Designing a minibinder against a KTSC domain-containing protein

The target is a KTSC domain-containing protein from Enterobacterales, and the sequence shown may be just one domain of it. The site is made mostly of strands and neighboring loops, where aromatic and aliphatic side chains lie among polar ones. Nothing here comes from a binding experiment: every structure and every effect is a prediction.

Target sequence: MEKYQNRGGNSGIVAFTTTEDSITVKFKDGWHYIYNSIRPGVTDVDHMIAMAKAGSGLHGYINRKIRNNHFHKFR

The starting binder, an 88-residue helical protein: EEIREFIKEIIDIVIKKMSKKNDKNAKKIIRKFKTLLNTLKLYGKHESVVKFVAKTAIKLGKQVAAKLSDKELEKKLKKLKKLLKKLQ

Predicted starting complex, target first:
């Protein structure tokens, strides 16, 4: 997984992995959340990949826009 | 395990059949099944991921089998459902 830069210093996200159309996000508590073209869909996934690579905004976007619309979670 | 290989087989069948179609619906279905395959490659050691990929492949695959009137694909999806029940 790629480390999340956490430029704001206050995100619970520690790492992420991307493909062309998916992102998996690892949180401090060890949970992984899969987001892909099935859920939440390509538009949201594209935004999330950009924020992950920028190291900023991803956790807020999840809380505000995505909420529980992940494909699957695992630990 | 055997269920992972059977899921992969079903995914490959659907992608192959939909590749013969040349429309936007077929491209969307191919993307979804490629997404399922990639998820299985990345996280297929997690049983909960394998189960969820199987459930999703059955749901989407039934729609494909109905659209194509493909009884052979339908039989394979029923077999996958039986294998999934054994894991639950």
């Amino acid at each position: 997984m790629e480390k999340y830069q956490n430029r704001g210093g206050n995100s619970g996200i520690v790492a992420f992995t991307t493909t062309e159309d998916s992102i998996t996000v690892k949180f401090k508590d060890g949970w992984h959340y899969i987001y892909n073209s099935i859920r939440p869909g390509v538009t949201d996934v594209d935004h999330m990949i950009a924020m992950a690579k920028a190291g900023s905004g991803l956790h807020g976007y999840i809380n505000r826009k995505i909420r529980n619309n992940h494909f699957h979670k695992f630990r | 395990e055997e269920i992972r290989e059977f899921i992969k087989e079903i995914i490959d069948i659907v992608i192959k059949k939909m590749s013969k179609k040349n429309d936007k619906n077929a491209k969307k279905i191919i993307r979804k099944f490629k997404t399922l395959l990639n998820t299985l490659k990345l996280y297929g050691k997690h049983e909960s991921v394998v189960k969820f990929v199987a459930k999703t492949a059955i749901k989407l695959g039934k729609q494909v089998a109905a659209k194509l009137s493909d009884k052979e694909l339908e039989k394979k999806l029923k077999k996958l459902k039986k294998l999934l029940k054994k894991l639950q």

At the outset, the binder's second helix lays Arg31, Lys32, Thr35 and Leu36 against the target's Asp21, Asn36, Ser37, Ile38, Val42 and Phe71. Further along, binder Tyr43 hydrogen-bonds to target Thr24 and rests against Ile34 and Phe74, and binder His46, in a loop, also meets Phe74. The third helix brings Ser48, Val49, Phe52 and Thr56 to the target stretch that carries Phe71, His72 and Phe74.

Each step makes one or two replacements in the binder and is compared with the parent sequence, meaning the best design so far.

We begin with p.Val53Ile in the third helix, which is predicted to be tolerated, with no real change. Neither side chain holds a steady contact with the target here. Nearby, binder Thr35 gains a contact with target Ile38 while binder Thr56 loses one with target Phe71. The parent sequence stays.

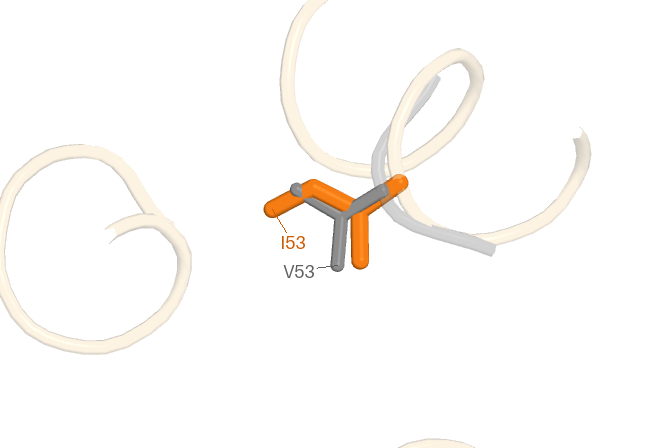
The p.Val53Ile replacement, with no target residue close enough to draw; in the close-ups the old side chain is gray, the new one orange and target residues blue. Each close-up shows one of several predicted models, with close polar atoms joined by dashes; the description keeps to bonds found in a majority of the models.

The next step pairs p.Thr35Val with p.Phe52Gln and is expected to enhance affinity. Threonine 35 hydrogen-bonds to target Asp21 and Ser37; valine, similar in shape but without the hydroxyl, gives up those bonds and lies against target Asp21, Asn36 and Ile38. Glutamine 52 keeps the phenylalanine's contacts with target Phe71 and His72. Binder Arg31 trades its contact with target Ser37 for a salt bridge to Asp21, and binder Thr56 reaches target Ile38. This step alone cannot divide the credit, and both replacements enter the parent sequence.

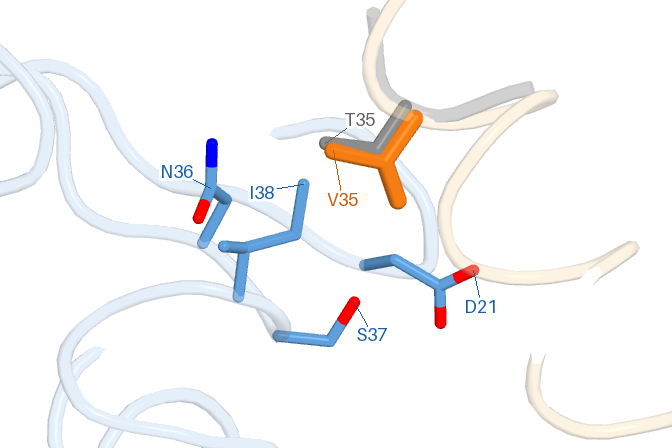
The p.Thr35Val replacement with target Asp21, Asn36, Ser37 and Ile38.

With p.Lys24Pro, predicted affinity is about the same. Neither residue engages the target, although binder Arg31 loses touch with target Val42. Proline usually disturbs a helix, but this position is near the start of the second one, where it is probably easier to accommodate. It is not kept.

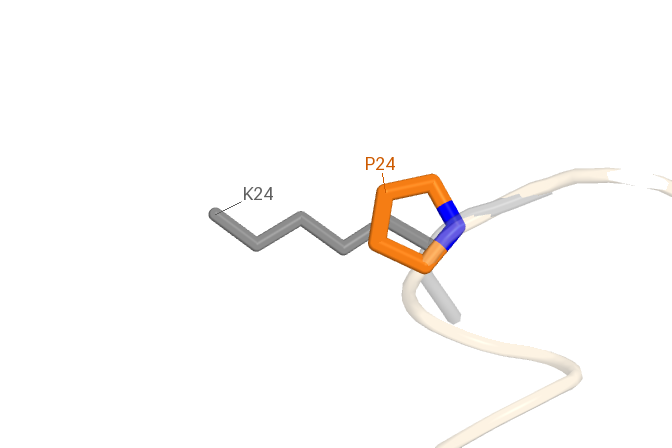
The p.Lys24Pro replacement, with no target residue near enough to show.

Combining p.Ser48Ala and p.Leu60Asn is predicted to be severely damaging, and the binder can no longer be placed on the target with confidence. In the parent sequence, Ser48 hydrogen-bonds to target His72 through both backbone and side chain, and alanine lacks the hydroxyl. Leu60 only grazes target Ile38, but a polar asparagine there might weaken the binder's own packing. Either could be responsible, and both are dropped.

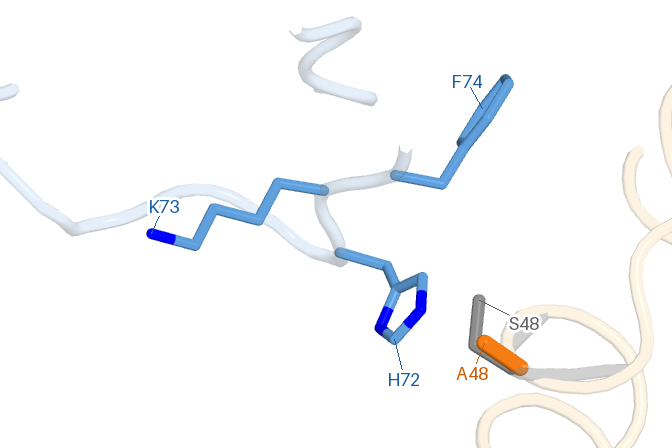
The p.Ser48Ala replacement beside target His72, Lys73 and Phe74.

Now take p.Phe6Thr with p.Thr56Val, a pair predicted to be advantageous. Position 6, in the first helix, has no steady target contact before or after. At position 56, valine keeps threonine's contacts with target Ile38 and Phe71, offering a methyl group in place of a hydroxyl, which plausibly suits these hydrophobic partners. Binder Gln52 also gains a hydrogen bond to the backbone of target Phe71, while binder Arg31 leaves target Val42. Location points toward Val56, but its effect is not isolated. Both replacements are carried forward.

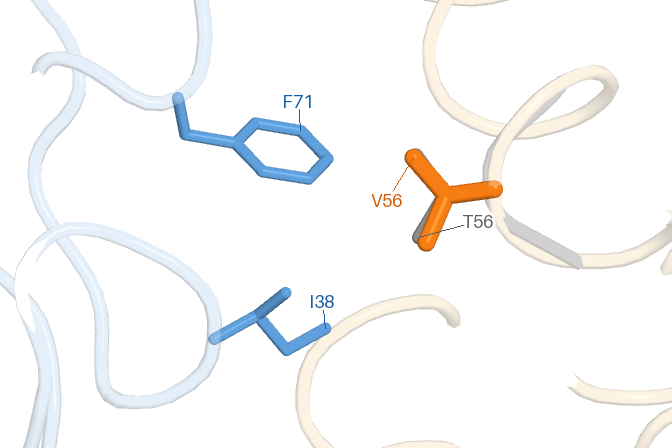
The p.Thr56Val replacement with target Ile38 and Phe71.

Together, p.Val35Ala and p.Val49Lys are expected to reduce affinity sharply. In the parent sequence, Val35 rests on target Asn36 and Ile38, and Val49 on target His72 and Phe74. Alanine shrinks the first contact surface, and lysine puts a long, charged chain in place of the second. No reliable arrangement of the complex emerges, so the new contacts cannot be read. The parent sequence stands.

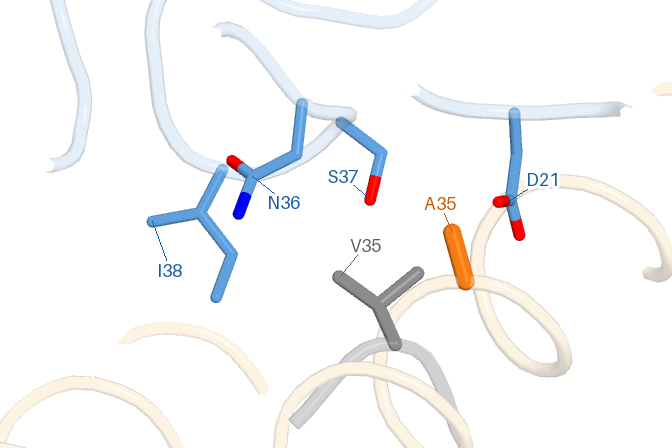
The p.Val35Ala replacement among target Asp21, Asn36, Ser37 and Ile38.

The pair p.Lys32Gly and p.Val53Asn is predicted to be damaging. Lys32 lies against target Ile38, and in this parent sequence Val53 lies against target Phe71; glycine and asparagine only brush those partners. Thinner hydrophobic contact may explain the loss, as may the poor helix-forming tendency of both new residues, glycine especially. Neither is retained.

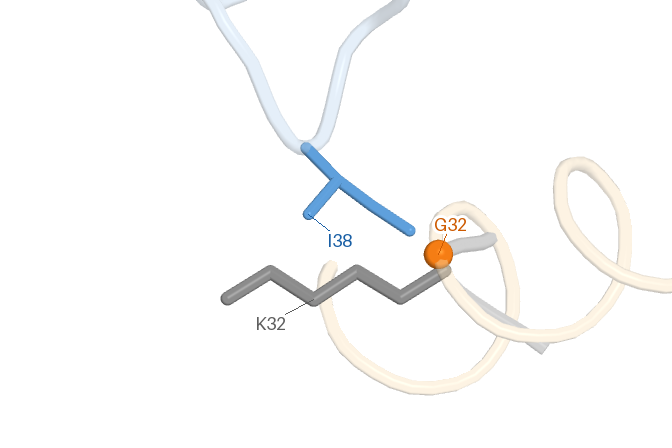
The p.Lys32Gly replacement next to target Ile38.

For p.Thr39Gly with p.Val49Ser, the prediction is a large reduction in affinity. Thr39 lightly touches target Ile34, Asn36 and Phe71, and glycine loses even that. Serine 49 makes a backbone hydrogen bond to target His72 but gives up valine's packing against His72 and Phe74. The new bond apparently cannot make up for what the two smaller residues remove, and the pair is discarded.

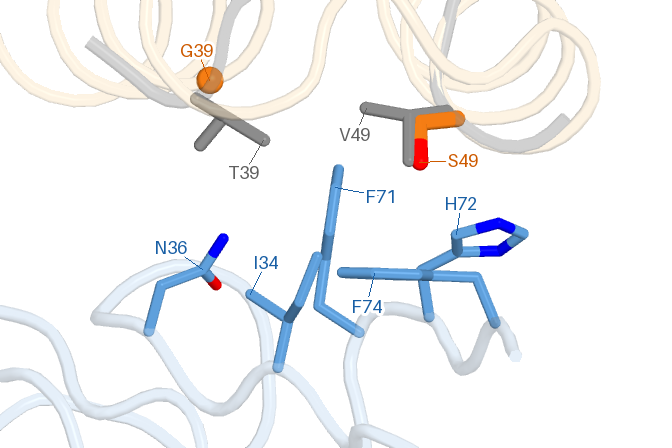
The p.Val49Ser and p.Thr39Gly replacements with target Ile34, Asn36, Phe71, His72 and Phe74.

In the first helix, p.Thr6Glu and p.Asp12Asn are predicted to be neutral. Neither position has a steady target contact in either form, though binder Arg31 regains target Val42. Position 6 thus seems to have no particular need for threonine. The parent sequence is unchanged.

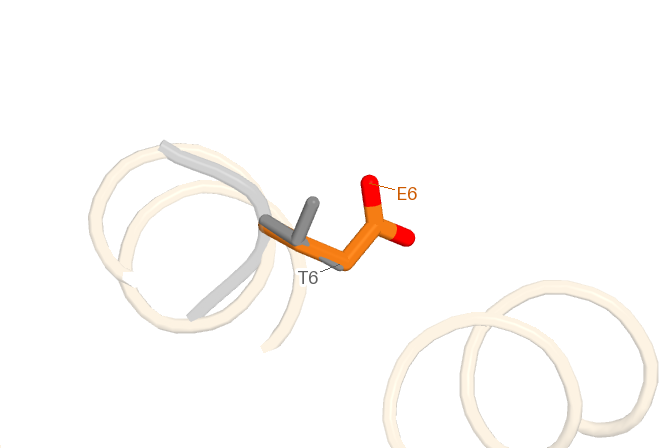
The p.Thr6Glu replacement, with no target residue within drawing distance.

The step joining p.Leu42Val and p.Ser48Leu is expected to reduce affinity greatly, leaving the binder's placement uncertain. Leu42 makes only glancing contact with target Thr19. Leucine at 48 adds bulk and removes the hydroxyl that bonds to target His72. Both a smaller and a larger nonpolar residue at 48 have now accompanied a large loss, which suggests that the serine matters, though each came with a second replacement. We keep the parent sequence.

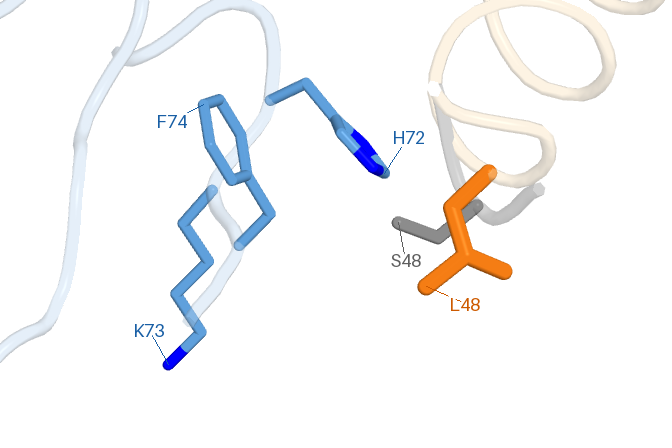
The p.Ser48Leu replacement beside target His72, Lys73 and Phe74.

Introducing p.Arg31His and p.Val49His is predicted to be strongly damaging. Position 31 exchanges its salt bridge to target Asp21 for a hydrogen bond to target Ser37. Histidine 49 still meets target His72 and Phe74, but binder Tyr43 loses both its hydrogen bond and its packing with target Thr24, and binder Val35 loses target Asn36. The larger ring may push its neighbors out of position, and the lost salt bridge may contribute too. Neither replacement is kept.

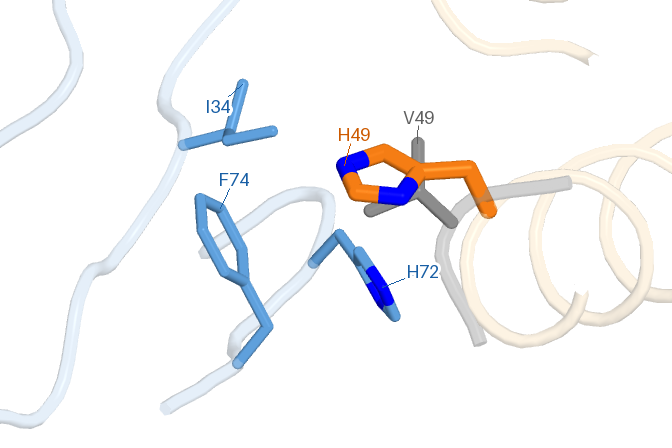
The p.Val49His replacement with target Ile34, His72 and Phe74.

Next, p.Lys16Glu and p.Lys28Arg are predicted to be tolerated, without gain. One reverses a charge in the first helix and the other preserves a charge in the second, but neither position engages the target before or after. They are not carried forward.

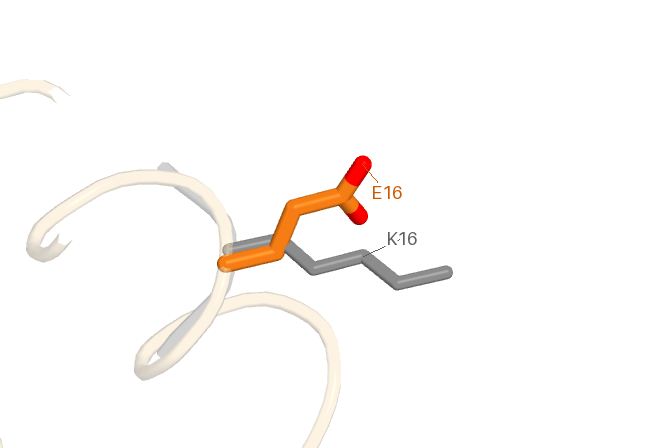
The p.Lys16Glu replacement, with no target residue close enough to appear.

On its own, p.Lys8Arg leaves expected affinity essentially unchanged. It swaps one positive side chain for another in the first helix, with no steady target contact for either, and Lys8 stays.

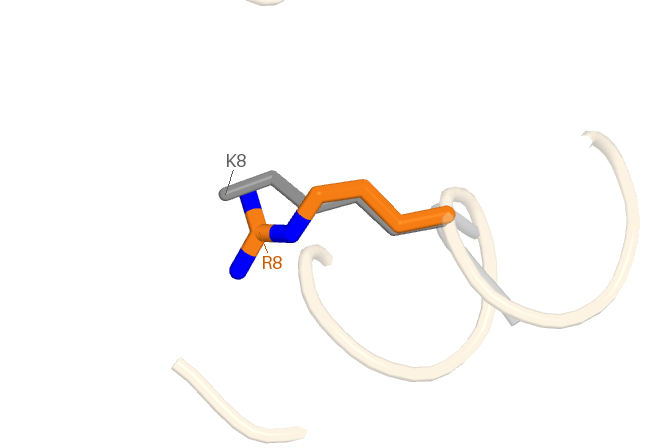
The p.Lys8Arg replacement, with no target residue nearby to draw.

The replacement p.Asp23Ser is predicted to be neutral. It removes a negative charge from the loop between the binder's first two helices, where neither residue holds on to the target. The parent sequence keeps aspartate.

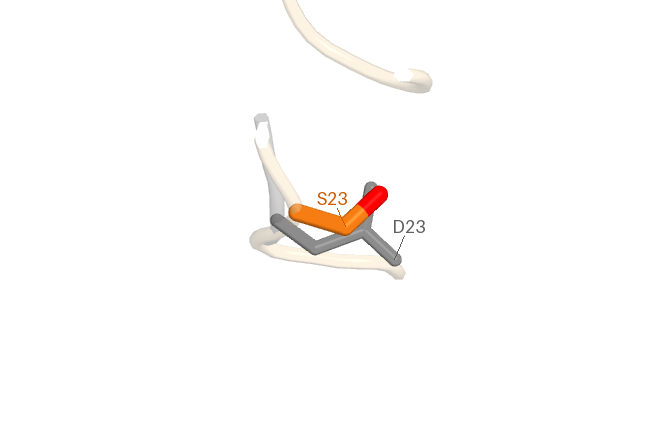
The p.Asp23Ser replacement, with no target residue in range to show.

Back in the second helix, p.Lys32Asn is expected to enhance affinity. Asparagine preserves lysine's contact with target Ile38 and adds a hydrogen bond to target Ser37, while binder Arg31 gains contacts with target Ser37 and Val42. As this is a single replacement, the credit belongs to it. A short amide seems well suited to a loop that presents a hydroxyl beside a hydrophobic side chain. Asn32 joins the parent sequence.

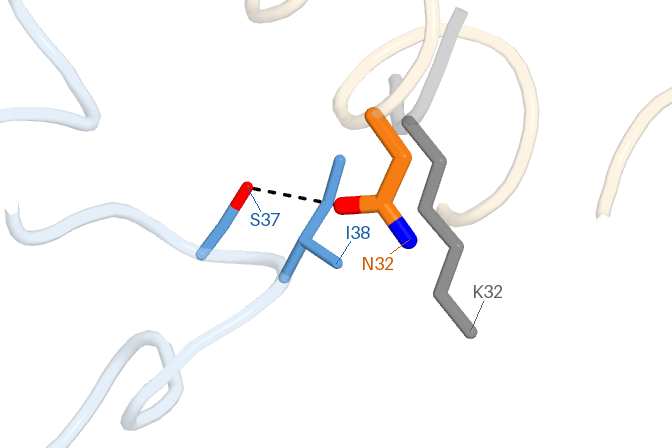
The p.Lys32Asn replacement with target Ser37 and Ile38.

Pairing p.Leu36Pro with p.Leu42Ile is predicted to be highly damaging. Leu36 bridges target Ile38 and Phe71, whereas proline reaches only Ile38. Position 42 just skims target Thr19 either way. Binder Val35 picks up target Ile38, but binder Asn32 loses its bond to target Ser37, and binder Arg31 loses target Asp21 and Ser37. A proline distorting the middle of this helix is the likelier cause, although it is not tested alone. Both are set aside.

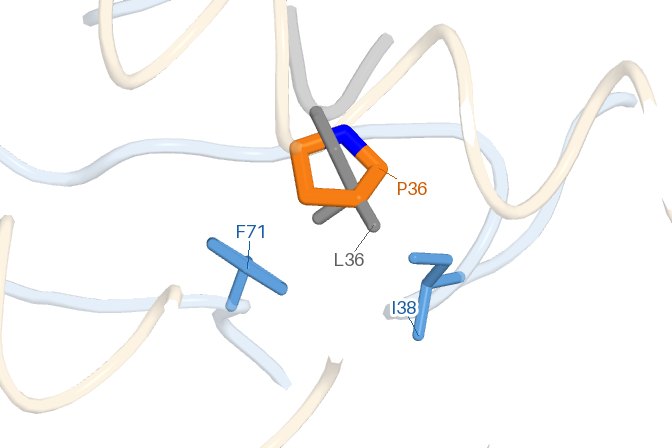
The p.Leu36Pro replacement with target Ile38 and Phe71.

The reversion p.Val35Thr is expected to reduce affinity. Threonine restores a hydrogen bond to target Asp21 and keeps valine's contact with target Asn36, and binder Val53 gains target Phe71, but binder Arg31 loses its contact with Asp21. Perhaps the hydroxyl competes with the arginine for that aspartate. This isolates the predicted preference for valine in this background, and shows that an added hydrogen bond need not help. Val35 remains.

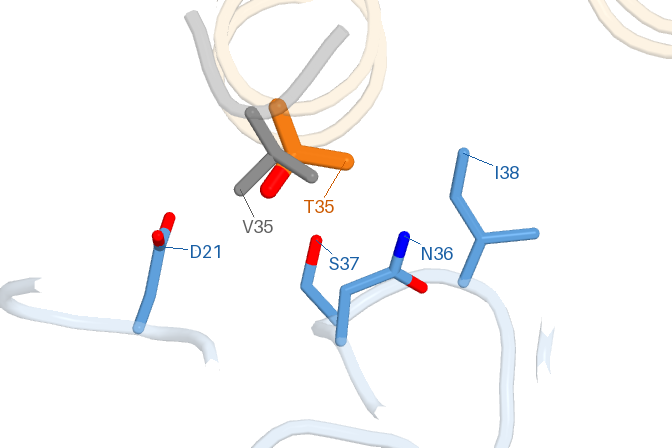
The p.Val35Thr replacement among target Asp21, Asn36, Ser37 and Ile38.

In the third helix, p.Lys59Arg is predicted to be tolerated, with little effect. Lysine has no steady target contact, arginine just reaches target Ile38, and binder Val35 loses touch with target Asp21. The replacement is not adopted.

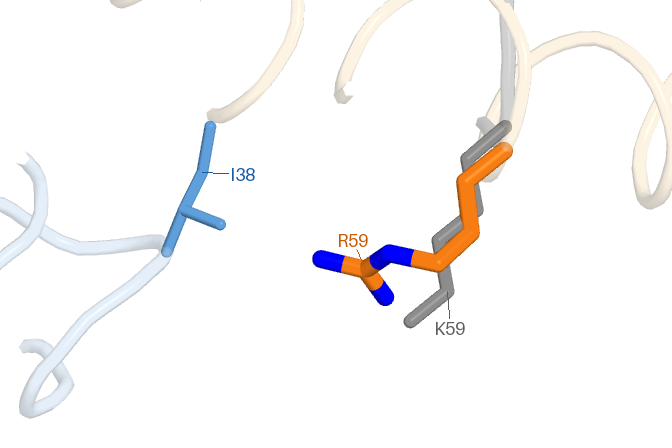
The p.Lys59Arg replacement near target Ile38.

With p.Lys41Asn, no appreciable change in affinity is expected. Although position 41 belongs to the second helix, neither side chain makes a lasting contact with the target, and the parent sequence stays.

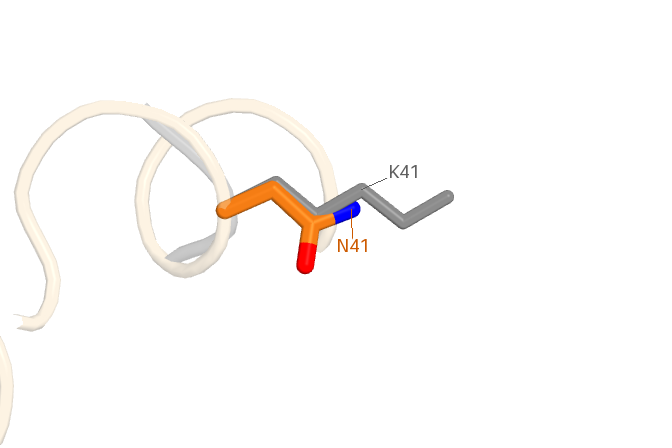
The p.Lys41Asn replacement, with no target residue near enough to draw.

The best design overall is the one reached with p.Lys32Asn, which also carries p.Phe6Thr, p.Thr35Val, p.Phe52Gln and p.Thr56Val. It is predicted to bind far better than the starting design, with a confidently modelled interface.

Its sequence: EEIRETIKEIIDIVIKKMSKKNDKNAKKIIRNFKVLLNTLKLYGKHESVVKQVAKVAIKLGKQVAAKLSDKELEKKLKKLKKLLKKLQ

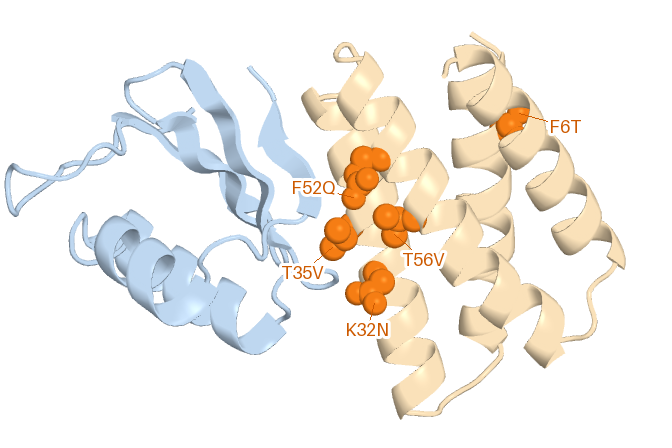
The whole final complex, with the target pale blue, the binder pale orange and the side chains that differ from the start as orange spheres.

So what does this target want? Around its Asp21 and its Ser37 and Ile38 loop, the predictions favor a short hydrogen-bonding amide at binder position 32 and valine over threonine at 35, the two gains in affinity or preferences established by single replacements. Arg31 lies alongside, reaching target Asp21, Ser37 and Val42. Over target Ile38 and Phe71, the favored design has aliphatic side chains, Leu36 and Val56, with Gln52 bonding to the backbone of Phe71.

At target His72 and Phe74, the predictions favor a small hydroxyl-bearing residue at binder position 48 and a compact hydrophobic one at 49, though that evidence comes entirely from paired replacements. Binder Tyr43, which spans target Thr24, Ile34 and Phe74, and binder His46, against Phe74, complete the interface but are never varied.

With the same caution about pairs, the predictions argue against nonpolar residues at binder position 48, polar or charged ones at 49, and glycine or proline in the contacting part of the second helix. Replacements confined to positions away from the target make little predicted difference.